Designing a minibinder for a phage major capsid protein

The target is a phage major capsid protein of bacterial origin, or possibly one domain of it. The binding site centers on a long helix near its N-terminus, where an 85-residue helical minibinder is modelled to sit. Nothing here has been made or measured: all structures and outcomes are computed.

Target sequence: MEKLLDHTLQRQLADQNAKIDKLTALIEKMTVGQLVQTTPCQQILQPINAPSTVNNAPVTNTTIVVNAWDGDHRIGVELAHIMAAFAENAKLREYARLGDHELTDPEIAPPYVTELLMDLTKRAHATPEARNIYLNPRRADQALVHKNSGQWEVLPLAEATRLLFDGVAATIHRTTMSADERRQLPLEAQNALSIAGMLYDDEPEEYARRAKAPMMAHLENCRTTTIVET

Starting binder: MTKLERLLKYYGMESVEDAIEELKDAYEGKIFDEVNKYRDRVEKVLKRKPSEITPEELEEAKEDIKYASSQVNKIKLLLREVLKL

A model of the two together, with the target as the first chain:
Amino acid sequence: MEKLLDHTLQRQLADQNAKIDKLTALIEKMTVGQLVQTTPCQQILQPINAPSTVNNAPVTNTTIVVNAWDGDHRIGVELAHIMAAFAENAKLREYARLGDHELTDPEIAPPYVTELLMDLTKRAHATPEARNIYLNPRRADQALVHKNSGQWEVLPLAEATRLLFDGVAATIHRTTMSADERRQLPLEAQNALSIAGMLYDDEPEEYARRAKAPMMAHLENCRTTTIVET
Amino acid sequence: MTKLERLLKYYGMESVEDAIEELKDAYEGKIFDEVNKYRDRVEKVLKRKPSEITPEELEEAKEDIKYASSQVNKIKLLLREVLKL
Repeated sequence: MEKLLDHTLQRQLADQNAKIDKLTALIEKMTVGQLVQTTPCQQILQPINAPSTVNNAPVTNTTIVVNAWDGDHRIGVELAHIMAAFAENAKLREYARLGDHELTDPEIAPPYVTELLMDLTKRAHATPEARNIYLNPRRADQALVHKNSGQWEVLPLAEATRLLFDGVAATIHRTTMSADERRQLPLEAQNALSIAGMLYDDEPEEYARRAKAPMMAHLENCRTTTIVET
Repeated sequence: MTKLERLLKYYGMESVEDAIEELKDAYEGKIFDEVNKYRDRVEKVLKRKPSEITPEELEEAKEDIKYASSQVNKIKLLLREVLKL
């Protein structure tokens, strides 16, 4: 690649980004003005409305209506979860405000990407039917996952974490590829989300490793929460 | 998989040569001419008074600027990774 090609493209990219950012900010202003005149933001104010108070407990003799690990429902991350994460999690708002070089910096970015993956996992697991993974009570480095057969099978926790995060990343990628969905996030969140997805894809096992302790804590909280709700 | 290989998969490109051709098209102005077209459409909508802009027109402007932004971001990411080769 010629240095002249690089210099010319960098200048054109900077010029385009500046103009796009200005127009994007104006559109966001007008969108907020129209939203004030419309229905309230149910996506953000909506508690987890699922009627989860009656759920078949995963460890009882009752029939468990839990999403299957192997199906399309391994983890159900939605646009609303991403919107809520950037609105409610101060660390993710901090990540969204980083400059381009910081967003990709291997000394800075990994804790933020890990936080994004964990935050979205926690939101997706808010209802009992979504809790298709628990810690193996006999071995801390193993998970139990709910299969289509209705049986609970053992996986190494690191592998299960990676598979969950692959599902989270899939939603991140679909969101950044969809113009309609992406624009529902502030521009800086859009950029952070796109970069986070790319960084995860580059080193998925590393992020699974980084998330070991918080995933263990999360899954223990899920078990306790499911017991209380049933 | 390298970051470049992930970008190629993400954008539906089969090879580094496809990425280089896209960067060549951007250098020749072909990509930025298209981006400018979408930006100009957005600017025309936003020059009007807010009360004169229908919700449909605002939604179309959102789509146009999202598309323009995605094309610029694609070129930015491809250039960054190709330069590492």

Each step makes one or more swaps in the current lead, the best binder so far. Swapped residues always belong to the binder, and target residues are marked as such.

1. Problem: What happens with tyrosine in place of Phe32 and leucine in place of Val82? Phe32 rests against target Leu9, Gln12, Leu13 and Gln16, while Val82 has no lasting contact. Solution: The design ranks worse, and the model cannot place it reliably. An added hydroxyl may suit the leucines poorly, though either swap could be responsible.

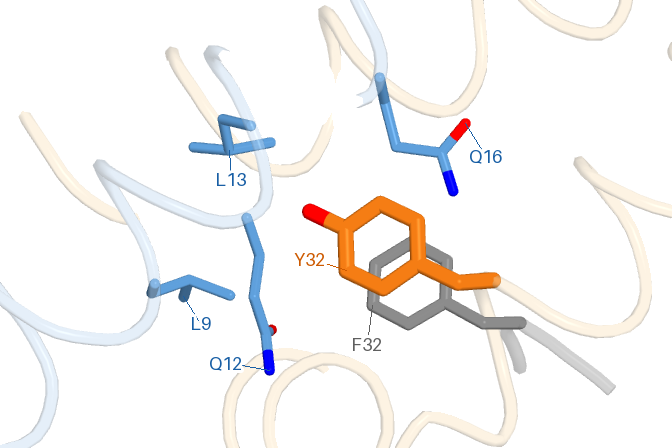
Tyrosine in place of Phe32 beside target Leu9, Gln12, Leu13 and Gln16, with the old side chain gray, the new one orange and target residues blue. In every panel, a dashed line is a polar contact in that particular model; the text goes by what most predictions agree on, which may be fewer bonds.

2. Problem: How about tyrosine in place of Val35 and glutamate in place of Arg39? Val35 grazes target Gln16 and Ile20. Arg39 hydrogen-bonds to target Gln16 and lies against target Ile20, Leu23 and the similarly charged Lys19. Solution: Binding is less likely, by the model. No clear pose emerges; crowding by tyrosine or a carboxylate near nonpolar residues might explain it.

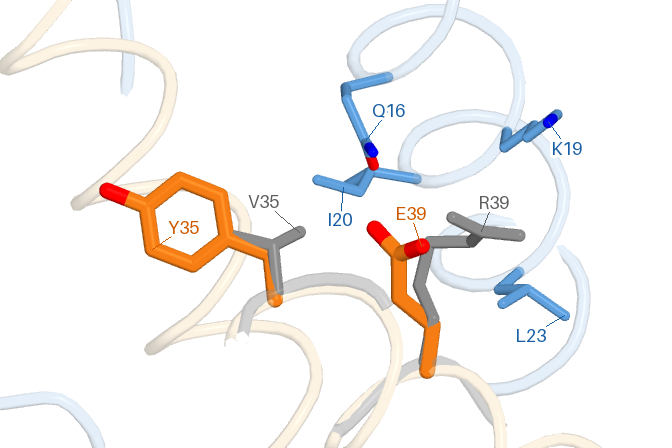
Tyrosine in place of Val35 and glutamate in place of Arg39, overlaid on the earlier pose near target Gln16, Lys19, Ile20 and Leu23.

3. Problem: What follows from valine in place of Ile53 and leucine in place of Ile65? Loop residue Ile53 touches target Met30, and Ile65, in the fourth helix, meets target Ile20, Leu23 and Ile27. Solution: This pair ranks better and becomes the current lead. The binder shifts, Leu65 also reaches target Thr24, and binder Val53 and Pro50 gain backbone hydrogen bonds to target Gln34. Reshaping these side chains while keeping them nonpolar probably improves the fit.

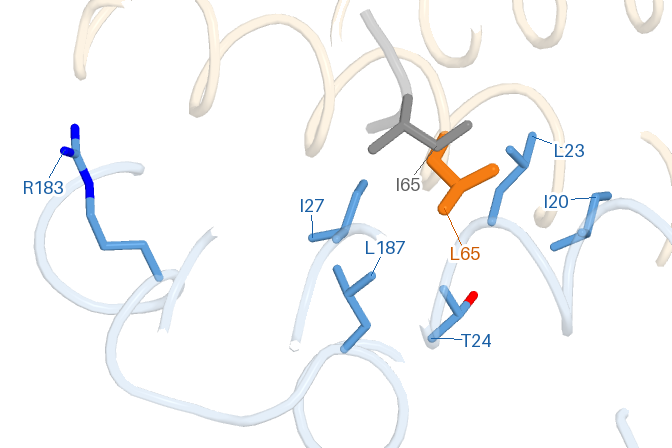
Leucine in place of Ile65, with target Ile20, Leu23, Thr24 and Ile27.

4. Problem: Do asparagine in place of Leu7 and arginine in place of Lys9 matter? Neither original residue, both in the first helix, consistently touches the target. Solution: The variant ranks worse. Its placement is uncertain, and the contacts offer no explanation, although asparagine may destabilize the helix.

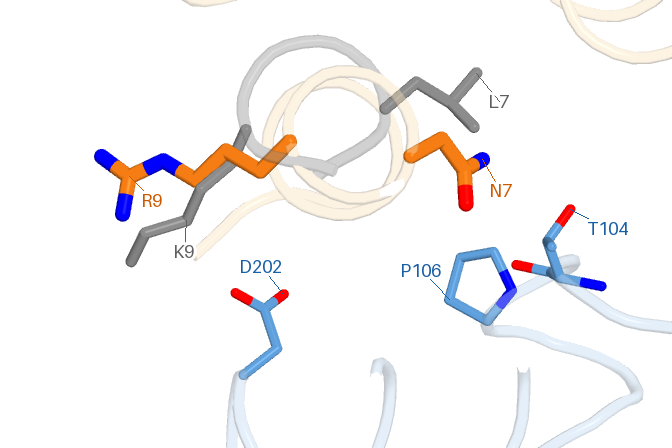
Asparagine in place of Leu7 and arginine in place of Lys9, overlaid on the earlier pose with target Thr104, Pro106 and Asp202.

5. Problem: What about valine in place of Leu23 and serine in place of Glu59? Binder Leu23, in the second helix, contacts target Leu9; Glu59 has no regular partner. Solution: By the model, this design is less likely to bind. It finds no dependable pose. Valine may be too short here, but the swaps are not tested separately.

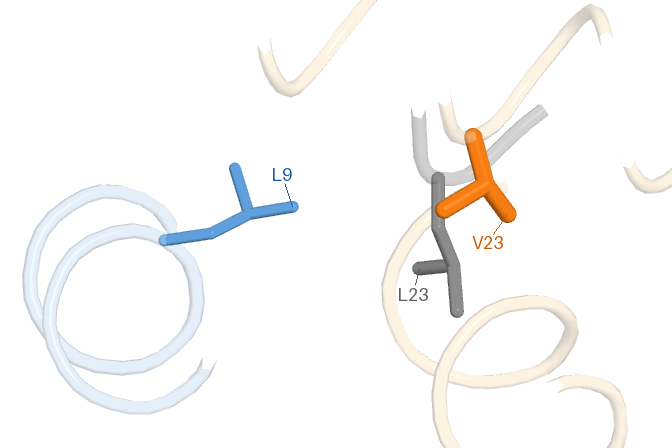
Valine in place of binder Leu23, next to target Leu9.

6. Problem: What does lysine in place of Arg39 do alone? This third-helix arginine still meets target Gln16, Lys19, Ile20 and Leu23. Solution: It ranks worse, with no reliable placement. Positive charge alone seems insufficient: lysine may keep the repulsion from target Lys19 while losing arginine's broad, flat contact surface.

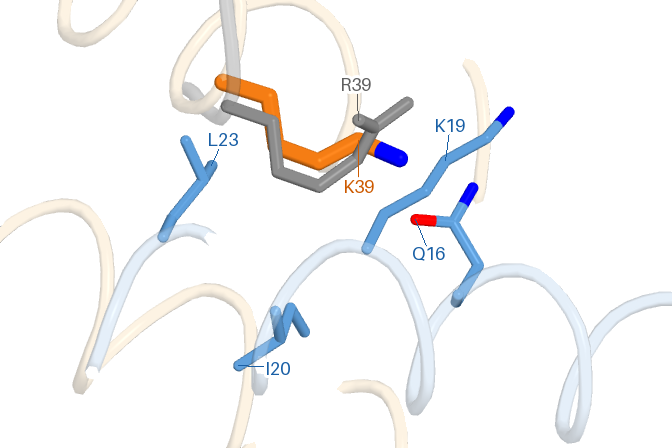
Lysine in place of Arg39, overlaid on the earlier pose near target Gln16, Lys19, Ile20 and Leu23.

7. Problem: How do tyrosine in place of Arg6 and methionine in place of Leu83 fare? Arg6 forms a salt bridge with target Asp202, and Leu83 leans on target Asp6. Solution: The design ranks better, so both swaps carry forward. In a shifted pose, Tyr6 brushes target Met198 and Met83 keeps the leucine's partner. These contacts do not readily explain the gain.

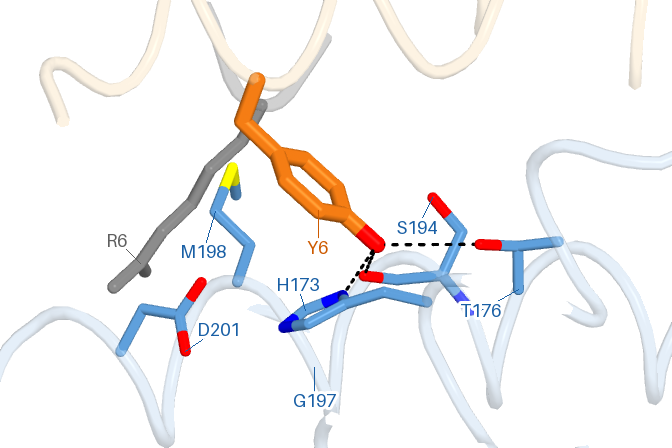
Tyrosine in place of Arg6 near target Ser194, Met198 and Asp201, with the old binder overlaid on the new pose.

8. Problem: What comes of threonine in place of Lys62, which lies against target Ile27 and hydrogen-bonds to target Thr31? Solution: The ranking hardly moves, and the current lead stays. The pose shifts and Thr62 only skims target Ile27, suggesting that lysine's contacts are dispensable here.

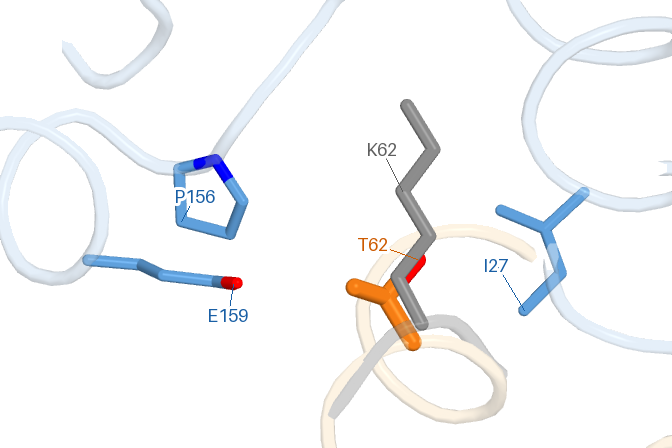
Threonine in place of Lys62 near target Ile27, with the old binder overlaid on the new pose.

9. Problem: What is the effect of aspartate in place of both Arg39 and Leu46? Arg39 spans target Gln16, Lys19, Ile20 and Leu23, while Leu46 covers target Leu23, Leu26, Ile27 and Met30. Solution: Binding becomes far less likely, by the model, and no trustworthy pose appears. Short, charged side chains are probably costly to bury against this greasy stretch.

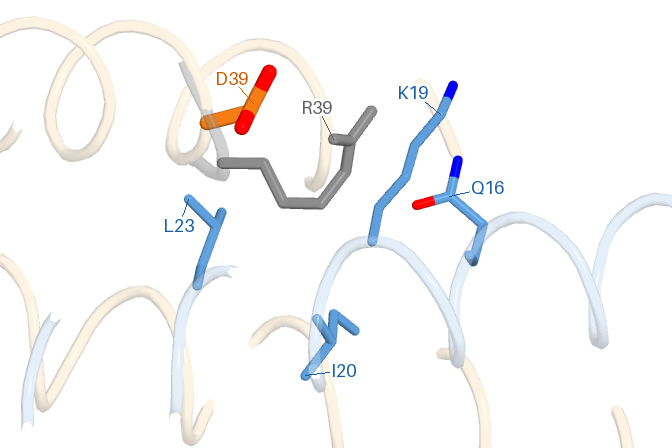
Aspartate in place of Arg39, overlaid on the earlier pose near target Gln16, Lys19, Ile20 and Leu23.

10. Problem: How does serine in place of Val53 compare? The valine touches target Met30 and makes a backbone hydrogen bond to target Gln34. Solution: It ranks far worse. Ser53 scarcely reaches the methionine, the hydrogen bond disappears, and binder Leu65 loses target Ile27. A nonpolar side chain likely anchors this loop.

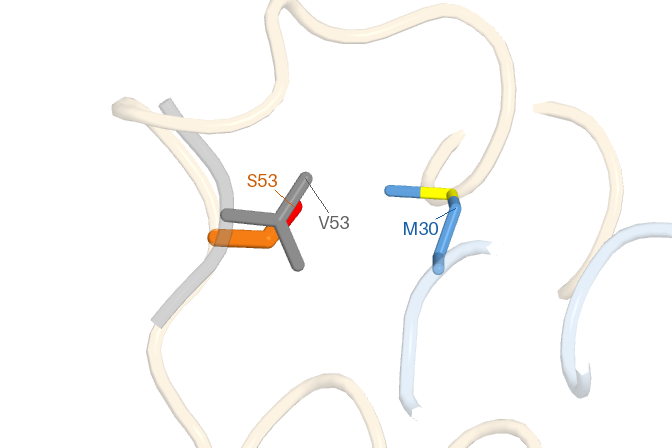
Serine in place of Val53 beside target Met30, with the old binder overlaid on the new pose.

11. Problem: What happens with isoleucine in place of Leu23 and histidine in place of Asn36? Binder Leu23 meets target Leu9, and Asn36 hydrogen-bonds to target Gln16. Solution: The pair ranks worse. Ile23 makes only glancing contact, His36 holds none, and binder Leu46 and Leu65 lose some packing. Either new shape may disturb the fit along the helix.

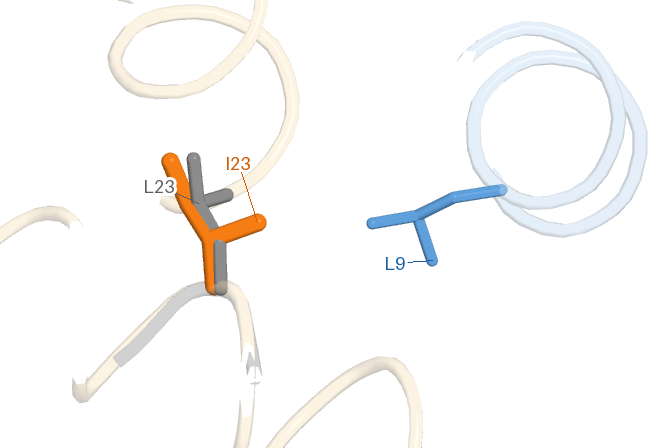
Isoleucine in place of binder Leu23 beside target Leu9, with the old binder overlaid on the new pose.

12. Problem: What about leucine in place of Arg39, which hydrogen-bonds to target Gln16 and lies across target Lys19, Ile20 and Leu23? Solution: By the model, binding is about as likely as before, so arginine stays. Leucine keeps the packing without the hydrogen bond. Relief from charge repulsion may offset that loss.

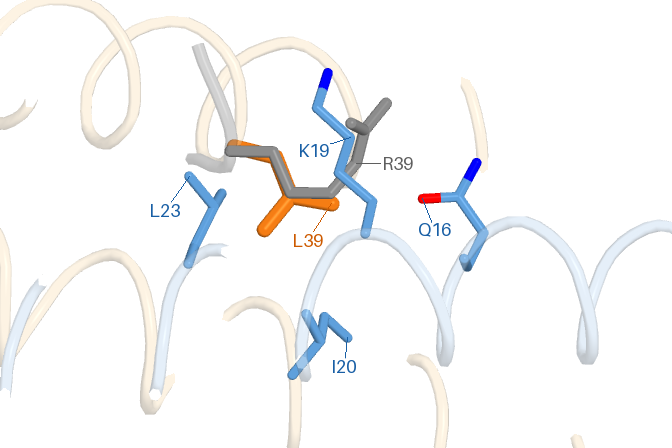
Leucine in place of Arg39, with target Gln16, Lys19, Ile20 and Leu23.

13. Problem: Does serine in place of Arg80, a fourth-helix residue with no persistent target contact, change anything? Solution: The design ranks far better and becomes the current lead. Ser80 has no steady partner either, but elsewhere binder Met1 gains a backbone hydrogen bond to target Thr104, binder Tyr6 a hydrogen bond to target Asp202, and binder Lys62 a salt bridge to target Asp72. The effect seems indirect, perhaps because removing a bulky charge lets neighboring surfaces settle together.

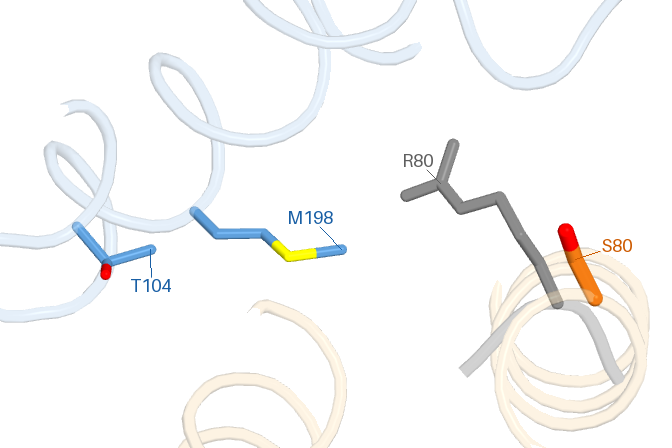
Serine in place of Arg80, with target Thr104 and Met198.

14. Problem: What does glycine in place of Ser70 do, where serine lightly touches target Met177? Solution: The ranking is essentially unchanged, and the current lead stands. Glycine makes the same faint contact, so the hydroxyl probably contributes little.

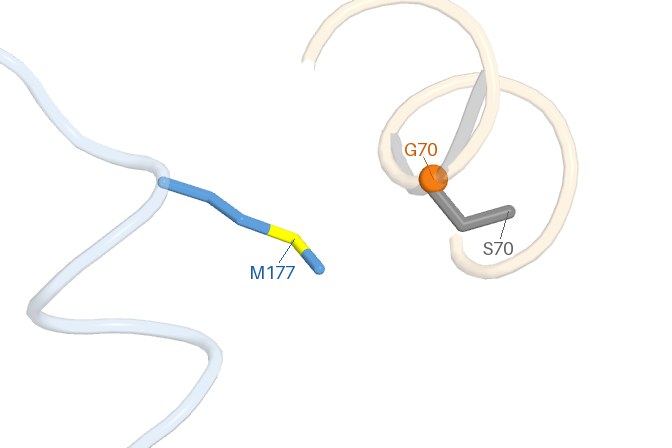
Glycine in place of Ser70, beside target Met177.

15. Problem: How do phenylalanine in place of both Tyr6 and Arg39, aspartate in place of Glu28, and glycine in place of Ser70 fare together? Tyr6 contacts target Thr104, Met198 and Leu199, hydrogen-bonding to target Asp202 and the Met198 backbone. Arg39 meets target Gln16, Lys19, Ile20 and Leu23, Ser70 grazes target Met177, and Glu28 has no stable contact. Solution: The combination ranks better, and all four swaps stay. Phe6 loses the hydrogen bonds but adds target Ile195, Phe39 covers arginine's former partners, and contacts at Asp28 and Gly70 are unchanged. Binder Asn36 gains a hydrogen bond to target Lys19 and binder Glu43 a salt bridge to target Lys22, though some packing elsewhere is lost. Uncharged rings plausibly suit both patches, but no single swap can take the credit.

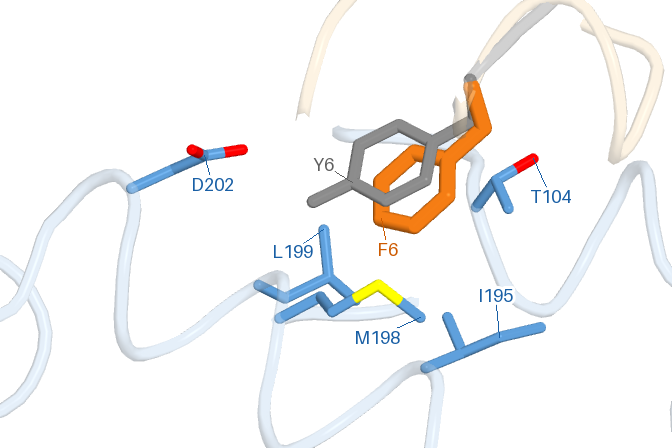
Phenylalanine in place of Tyr6, with target Thr104, Ile195, Met198, Leu199 and Asp202.

The best design combines the swaps from steps 3, 7, 13 and 15. It ranks far better than the start, and its interface is confidently predicted.

Final binder: MTKLEFLLKYYGMESVEDAIEELKDAYDGKIFDEVNKYFDRVEKVLKRKPSEVTPEELEEAKEDLKYASGQVNKIKLLLSEVMKL

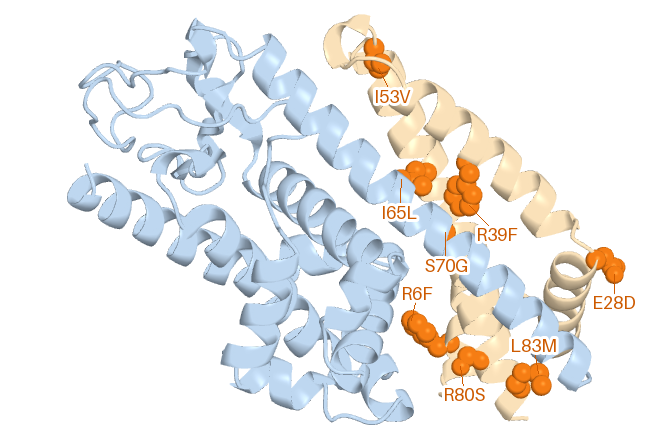
The final complex, with the target pale blue, the binder pale orange and side chains that differ from the start as orange spheres.

For this target, the predictions favor a nonpolar strip along its long helix. Binder Leu23, Tyr27 and Phe32 cover the end around target Leu9 and Leu13, while binder Leu46, Val53 and Leu65 cover target Leu23, Ile27 and Met30. Between them, binder position 39 accepts arginine or leucine and holds phenylalanine in the best design. Polar binder residues Asn36 and Glu43 pair with target Gln16, Lys19 and Lys22, and an aromatic ring at binder position 6 reaches a second patch around target Met198.

The clearest single-swap preferences in the binder are serine over arginine at 80 and valine over serine at 53. The predictions also disfavor lysine at 39. Less certainly, because these swaps come in pairs, they argue against acids at 39 and 46, beta-branched side chains at 23, tyrosine at 32 and histidine at 36.